Designing a minibinder against a DUF4219 domain-containing protein

The target is a DUF4219 domain-containing protein from the flowering plant group Pentapetalae, possibly just one domain of it.

Target sequence: MATGNTQTTIPKLFKDNYDHWCIQMRALLGAQDAMDMVEDGYEESTSKQTEATMTDTRRKIIQSDRKKDCKAKSILYQGPDEATFEIIAPLKTSKEVWETLHKTYRGVDKVEGIRL

The site is mostly helical, running from Arg66 to Pro90 and mixing charged and aromatic side chains. A 93-residue minibinder meets it with two helices.

Starting binder: SEEEMVLAQFARTMRFFIRTLNSLVRRNRRKGESEEEAEARKQKLLEGLTEAMNTVADDALEKVLEGEGEGEKERKMEENRARRRAIVARLTQ

Modelled complex:
């Protein structure tokens, strides 16, 4: 998707396929080298040792991570329905999007000890 | 070409976003939201999505053009950006 050299269909997210959709999305995002960004976030402020101690190499890594985050967000936005898209579209990072989708679909249907 | 594939992917994704945002404004306005407020909310979301897609496209182009001379790379990058702006303008008409 992001390189323009690969034609990829983004799986659609429904109420009853969240677990399966996540498996498909992990594979897709992993193939785009973006899944670590989604799960872990990027390191723009990992230690509060910021501009005073940041090397040029470190700065380039943060910029690269931001680009991966944008790629991951663009992919994640295409799976959900319109109502869910409205909720996730203003979020800033792919990690926030992923976590919000988890809360939306797993927080209600998969709470252990409440399921019959 | 690889440059055209970057542009095609940008266009496809932006078409999806813009169609989805238009649908939200027309069918799923928030309670108490005026038409003007819904349009402003749409425009703010579109700006954010466009910025993200431009970042993705620029990153992909830098990789595609890595072997080019600096002047030619800069020219091709700017040409692609101009074409992306034109695509968004057309899709929002």
């Amino acid at each position: 998707m992001a390189t323009g050299n690969t034609q990829t269909t983004i799986p659609k997210l429904f109420k009853d396929n969240y677990d399966h959709w996540c498996i498909q999305m992990r594979a897709l995002l992993g193939a785009q080298d973006a899944m670590d960004m989604v799960e872990d976030g990027y390191e723009e402020s990992t230690s509060k040792q910021t501009e005073a101690t940041m090397t040029d190499t470190r700065r380039k890594i943060i910029q690269s991570d931001r680009k991966k985050d944008c790629k991951a967000k663009s992919i994640l936005y295409q799976g959900p329905d319109e109502a869910t898209f409205e909720i996730i579209a203003p979020l800033k990072t792919s990690k926030e999007v992923w976590e919000t989708l988890h809360k939306t679909y797993r927080g209600v249907d998969k709470v252990e000890g409440i399921r019959l | 070409s690889e440059e055209e594939m970057v542009l095609a992917q940008f266009a496809r994704t932006m078409r999806f976003f813009i169609r989805t945002l238009n649908s939200l404004v027309r069918r799923n306005r928030r309670k108490g939201e005026s038409e003007e407020e819904a349009e402003a909310r749409k425009q703010k979301l579109l700006e954010g999505l466009t910025e993200a897609m431009n970042t993705v496209a620029d990153d992909a182009l830098e990789k595609v053009l890595e072997g080019e001379g600096e002047g030619e790379k800069e020219r091709k990058m700017e040409e692609n950006r101009a074409r992306r702006r034109a695509i968004v303008a057309r899709l929002t008409q």

All structures and binding changes here are computed, with no measurement to confirm them. Each mutant carries one binder substitution and is compared with the incumbent, the best design so far.

Problem. Gln9, in the binder's first helix, grazes target Thr6. Does predicted binding get worse or better with glutamine 9 to threonine?

Solution. Worse, most likely. The mutant has no reliable pose, which so faint an original contact does not explain.

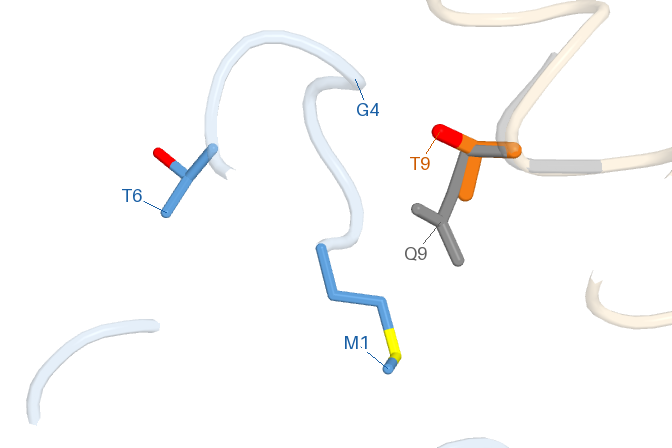
Glutamine 9 to threonine, overlaid on the earlier pose, with the old side chain gray, the new orange, and target Met1, Gly4 and Thr6 blue. Throughout, dashed lines are the polar contacts of just the one model drawn; only those that persist from model to model count as bonds in the text.

Problem. Thr55, in the binder's second helix, rests against target Lys67 and Cys70. Summarise the predicted consequence of threonine 55 to glutamate.

Solution. Reduced binding, with no dependable pose. Despite the nearby lysine, a charged group probably suits this packing position poorly.

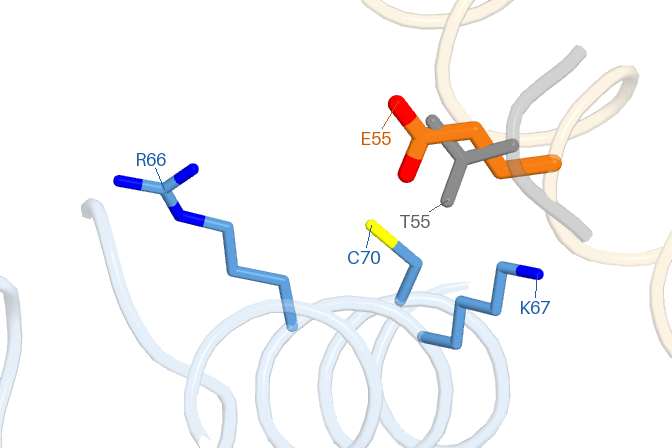
Threonine 55 to glutamate, with target Arg66, Lys67 and Cys70.

Problem. From the same contacts, predict the consequence of threonine 55 to isoleucine for target engagement.

Solution. Probably much stronger engagement, and this mutant becomes the incumbent. Isoleucine touches the same two residues. It keeps threonine's branching near the backbone but lacks the hydroxyl, which likely suits the cysteine and the lysine's hydrocarbon stem.

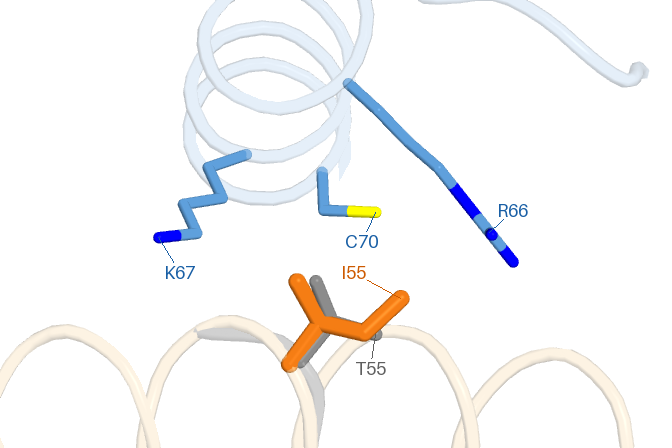
Threonine 55 to isoleucine, with target Arg66, Lys67 and Cys70.

Problem. Leu45, in the second helix, lies against target Ala89 and Pro90. Good or bad for predicted binding: leucine 45 to glutamate?

Solution. Bad. Glutamate hardly reaches either residue, although binder Arg12 gains contact with target Gln7. This nonpolar patch presumably offers a charge nothing to pair with.

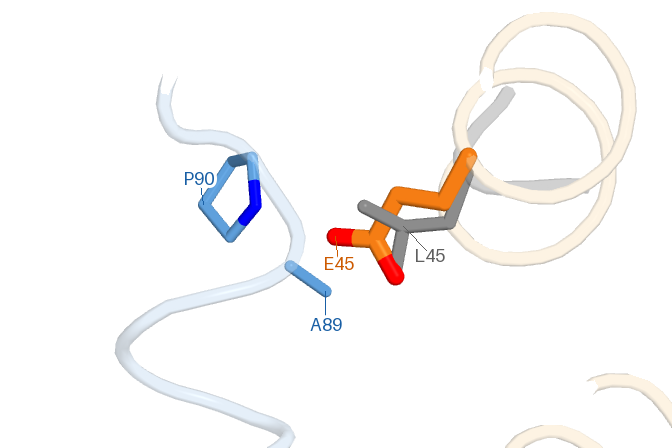
Leucine 45 to glutamate, with target Ala89 and Pro90.

Problem. Phe17, in the first helix, contacts target Tyr77 and Phe85. Predict how phenylalanine 17 to leucine shifts affinity.

Solution. Downward; affinity likely drops. Leucine keeps both partners, but binder Leu24 leaves target Glu82, and binder Arg41 loses its salt bridge to target Glu86. A ring may seat the binder better against these aromatics.

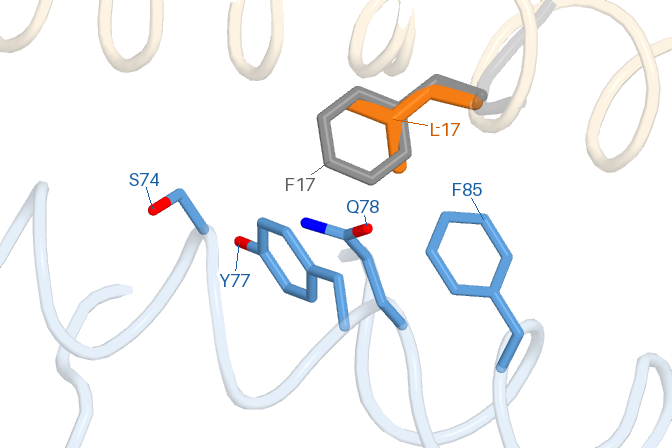
Phenylalanine 17 to leucine, with target Tyr77 and Phe85 among the residues drawn.

Problem. With Ile55 present, binder Gln9 brushes target Thr8. Is the binder now predicted to bind better with glutamine 9 to threonine?

Solution. Yes, better, and the substitution is kept. Thr9 has no stable target contact, so the cause is unclear. The same change can evidently fare differently in another background.

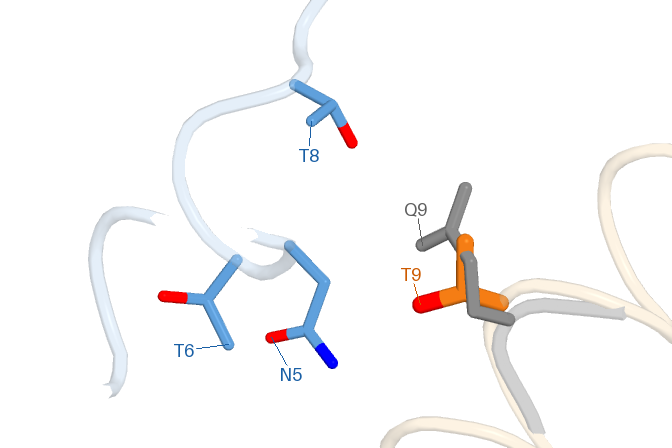
Glutamine 9 to threonine, with target Asn5, Thr6 and Thr8.

Problem. Ala52, in the second helix, touches target Cys70. Does predicted binding get worse or better with alanine 52 to methionine?

Solution. Better, most likely, giving a new incumbent. Methionine keeps Cys70 and also reaches target Lys73, Ser74 and Tyr77. Its long, flexible side chain apparently fills space that alanine leaves empty.

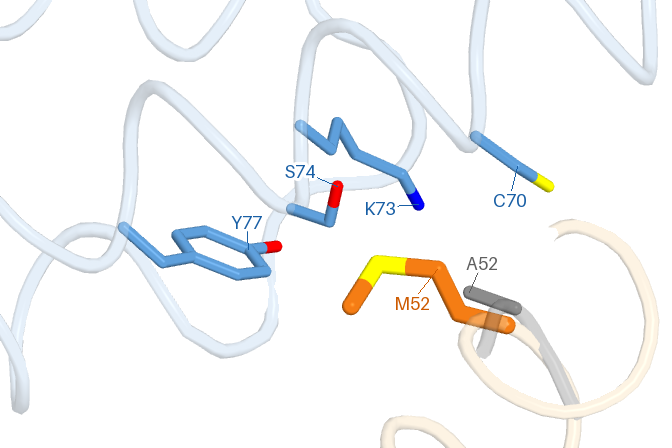
Alanine 52 to methionine, with target Cys70, Lys73, Ser74 and Tyr77.

Problem. Leu24, in the first helix, leans on target Glu82 and Glu86. Summarise the predicted consequence of leucine 24 to alanine.

Solution. Essentially unaltered binding, so the incumbent stays. Alanine retains both contacts, while binder Phe17 gains target Gln78 and binder Leu49 gains target Phe85. Leucine's bulk seems dispensable beside these acids.

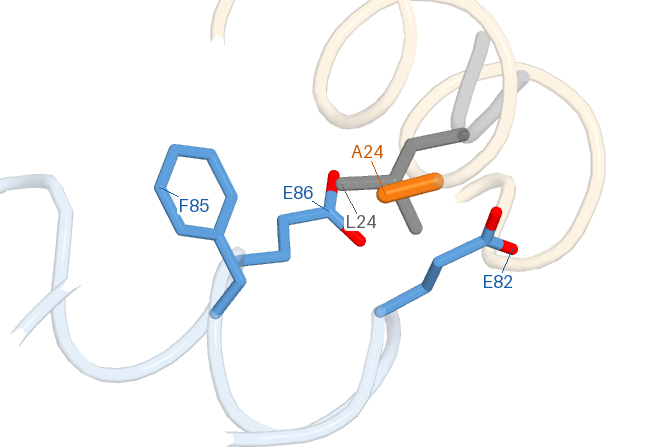
Leucine 24 to alanine, with target Glu82, Phe85 and Glu86.

Problem. Binder Thr9 has no regular target partner. Predict the consequence of threonine 9 to glutamate for engagement.

Solution. Probably no change. Glutamate finds no partner either. Binder Arg12 gains a hydrogen bond to target Gln78, and binder Leu24 and Leu49 meet target Phe85, without evident benefit.

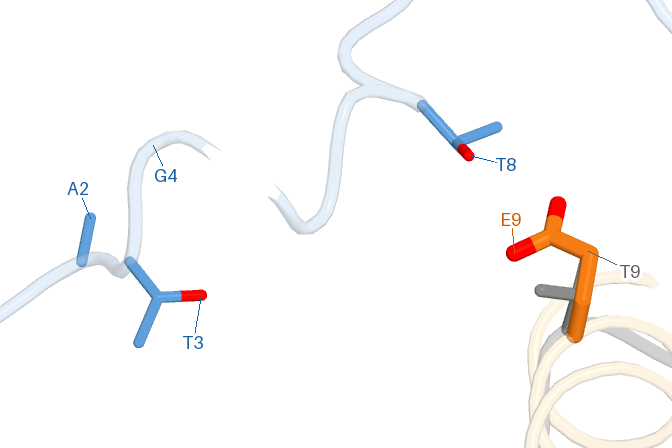
Threonine 9 to glutamate, with target Ala2, Thr3, Gly4 and Thr8.

Problem. Binder Ile55 sits against target Lys67 and Cys70. Good or bad for predicted binding: isoleucine 55 to leucine?

Solution. Bad. Leucine holds Lys67 but loses Cys70, and binder Thr20 parts from target Glu82. Both isomers are hydrophobic, so the placement of the branch probably matters.

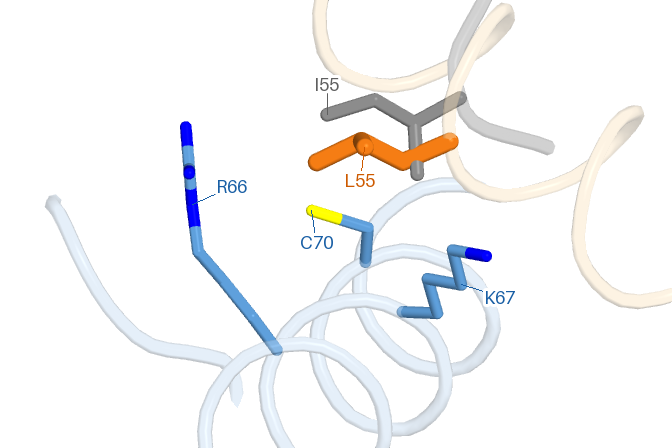
Isoleucine 55 to leucine, with target Arg66, Lys67 and Cys70.

Problem. Arg30, in a binder loop, skims target Glu86. Predict how arginine 30 to isoleucine shifts affinity.

Solution. Neither direction; affinity is likely unchanged. Isoleucine makes no lasting contact, and binder Leu21 slips off target Phe85. The arginine seems too peripheral to contribute much.

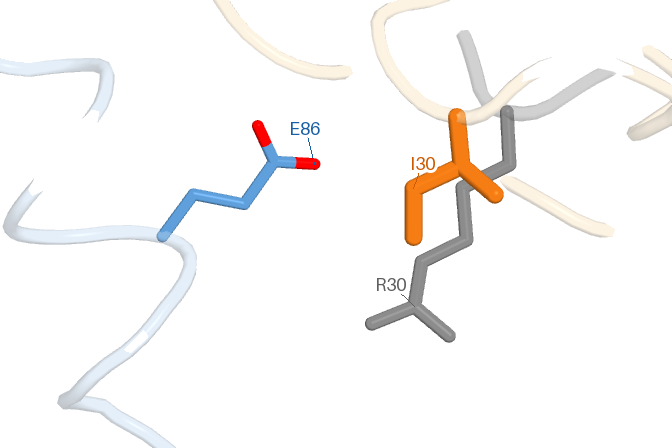
Arginine 30 to isoleucine, with target Glu86.

Problem. Leu21, in the first helix, meets target Phe85. Is the binder predicted to bind better with leucine 21 to phenylalanine?

Solution. No, far worse. The ring makes no consistent target contact, binder Arg41 loses its bridge to target Glu86, and binder Leu45 leaves target Ala89. Since the previous mutant tolerates losing Leu21's contact, the likelier problem is bulk disturbing the surrounding packing.

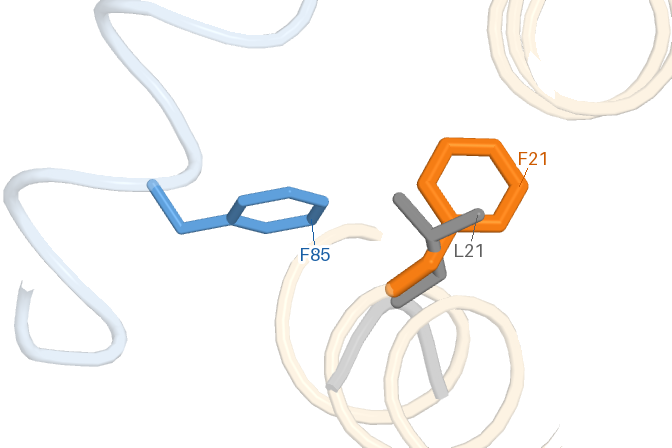
Leucine 21 to phenylalanine, with target Phe85.

Problem. Thr13, in the first helix, just reaches target Gln78. Does predicted binding get worse or better with threonine 13 to serine?

Solution. Most likely neither. Serine hydrogen-bonds to Gln78, which binder Phe17 now also touches. Such a bond may merely replace one with water.

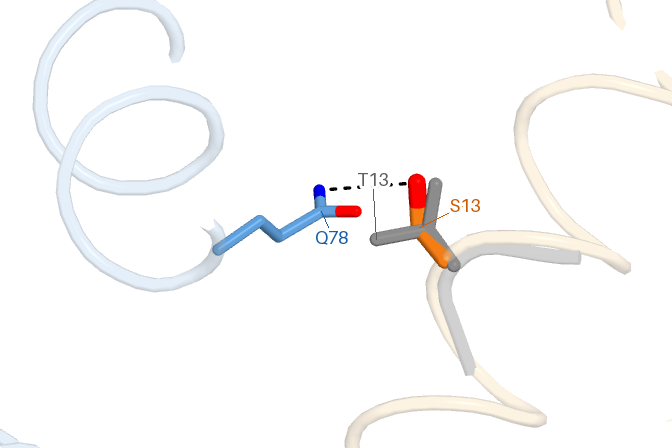
Threonine 13 to serine, with target Gln78.

Problem. Binder Thr9 still lacks a firm target contact. Summarise the predicted consequence of threonine 9 to isoleucine.

Solution. Unaltered binding. Isoleucine only grazes target Thr6. Threonine, glutamate and isoleucine fare alike here, suggesting a position at the interface's fringe.

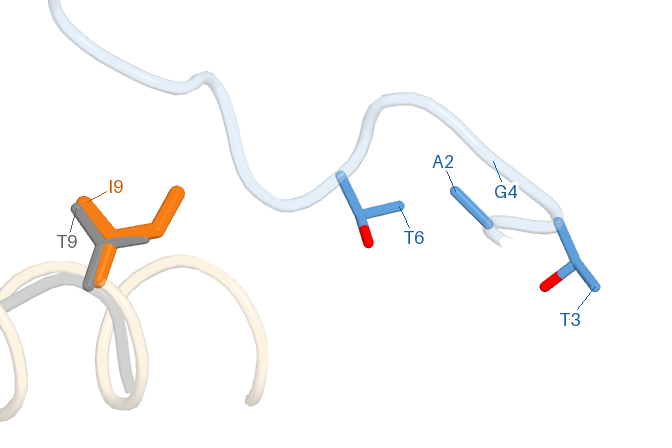
Threonine 9 to isoleucine, with target Ala2, Thr3, Gly4 and Thr6.

Problem. Arg41, in the second helix, forms a salt bridge with target Glu86. Predict the consequence of arginine 41 to tyrosine for engagement.

Solution. Probably no change. Tyrosine scarcely touches Glu86, and binder Leu21 loses target Phe85. However, binder Arg27 now forms a salt bridge with Glu86 and binder Asn28 hydrogen-bonds to it, plausibly compensating.

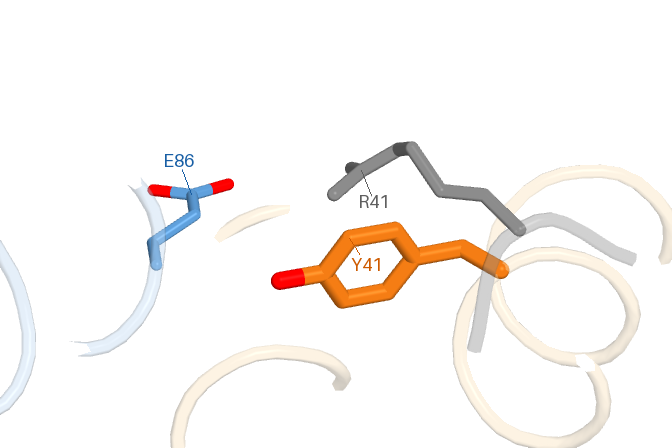
Arginine 41 to tyrosine, with target Glu86.

Problem. Starting from that same Arg41 bridge, is arginine 41 to asparagine good or bad for predicted binding?

Solution. Neither good nor bad. Asparagine makes no sustained target contact, and binder Arg27 and Asn28 again take over Glu86. Target Phe85 loses binder Leu21 but gains Leu49. Glu86 apparently accepts alternative partners.

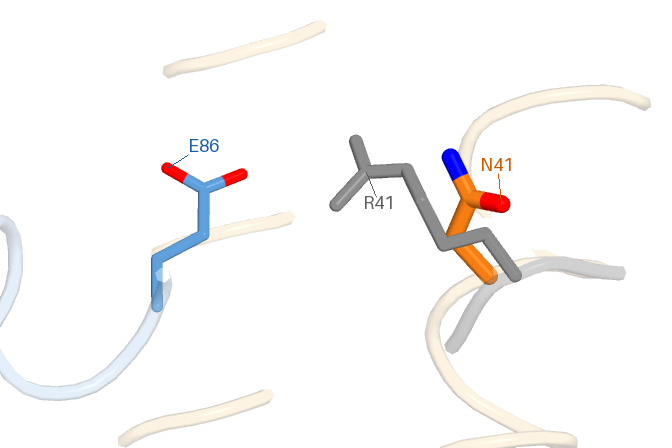
Arginine 41 to asparagine, with target Glu86.

Problem. Leu49, in the second helix, presses on target Tyr77. Predict how leucine 49 to methionine shifts affinity.

Solution. Neither direction; affinity is likely unchanged. Methionine adds target Phe85 and Ala89. Binder Leu24 also gains Phe85, while binder Thr20 loses target Glu82. These changes may offset one another.

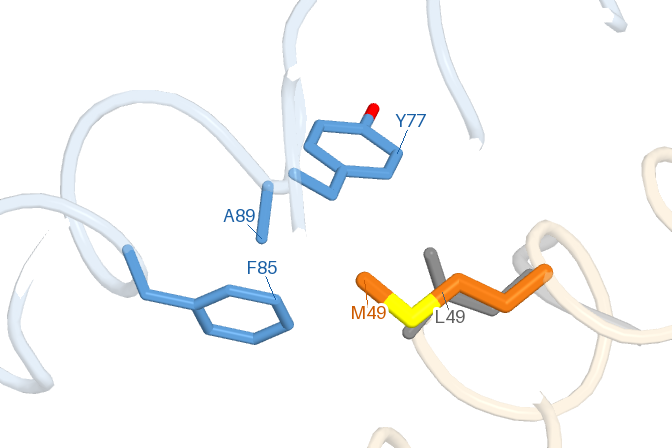
Leucine 49 to methionine, with target Tyr77, Phe85 and Ala89.

The best design carries threonine 55 to isoleucine, glutamine 9 to threonine and alanine 52 to methionine. It is predicted to bind far better than the start, with a confidently modelled interface.

Final binder: SEEEMVLATFARTMRFFIRTLNSLVRRNRRKGESEEEAEARKQKLLEGLTEMMNIVADDALEKVLEGEGEGEKERKMEENRARRRAIVARLTQ

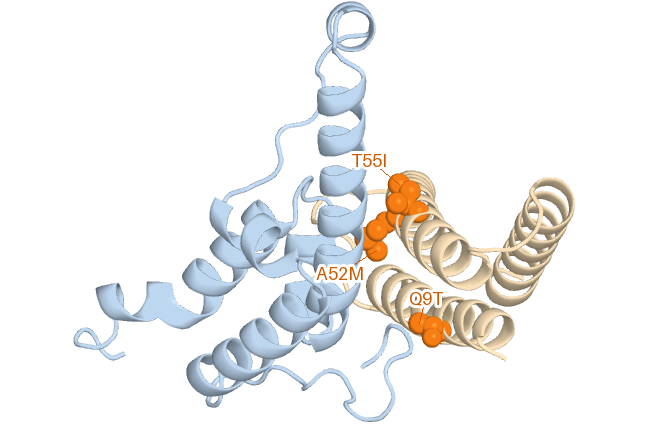
The final complex, with the target pale blue, the binder pale orange and the substituted side chains as orange spheres.

The predictions favor well-fitted nonpolar side chains along this target's helices. Around target Cys70, they prefer isoleucine at binder position 55 and the reach of methionine at 52. Target Tyr77 and Phe85 suit an aromatic ring at binder position 17, with leucine at 21 and leucine or methionine at 49. Target Ala89 and Pro90 suit leucine at 45.

Target Glu82 and Glu86 receive polar partners in the models, though binder Arg41 is replaceable when neighbours step in. Binder positions 13, 24 and 30 tolerate the changes tried, and position 9 accepts varied side chains once Ile55 and Met52 are present. The predictions argue against glutamate at 45 or 55, leucine at 17 or 55, and especially phenylalanine at 21.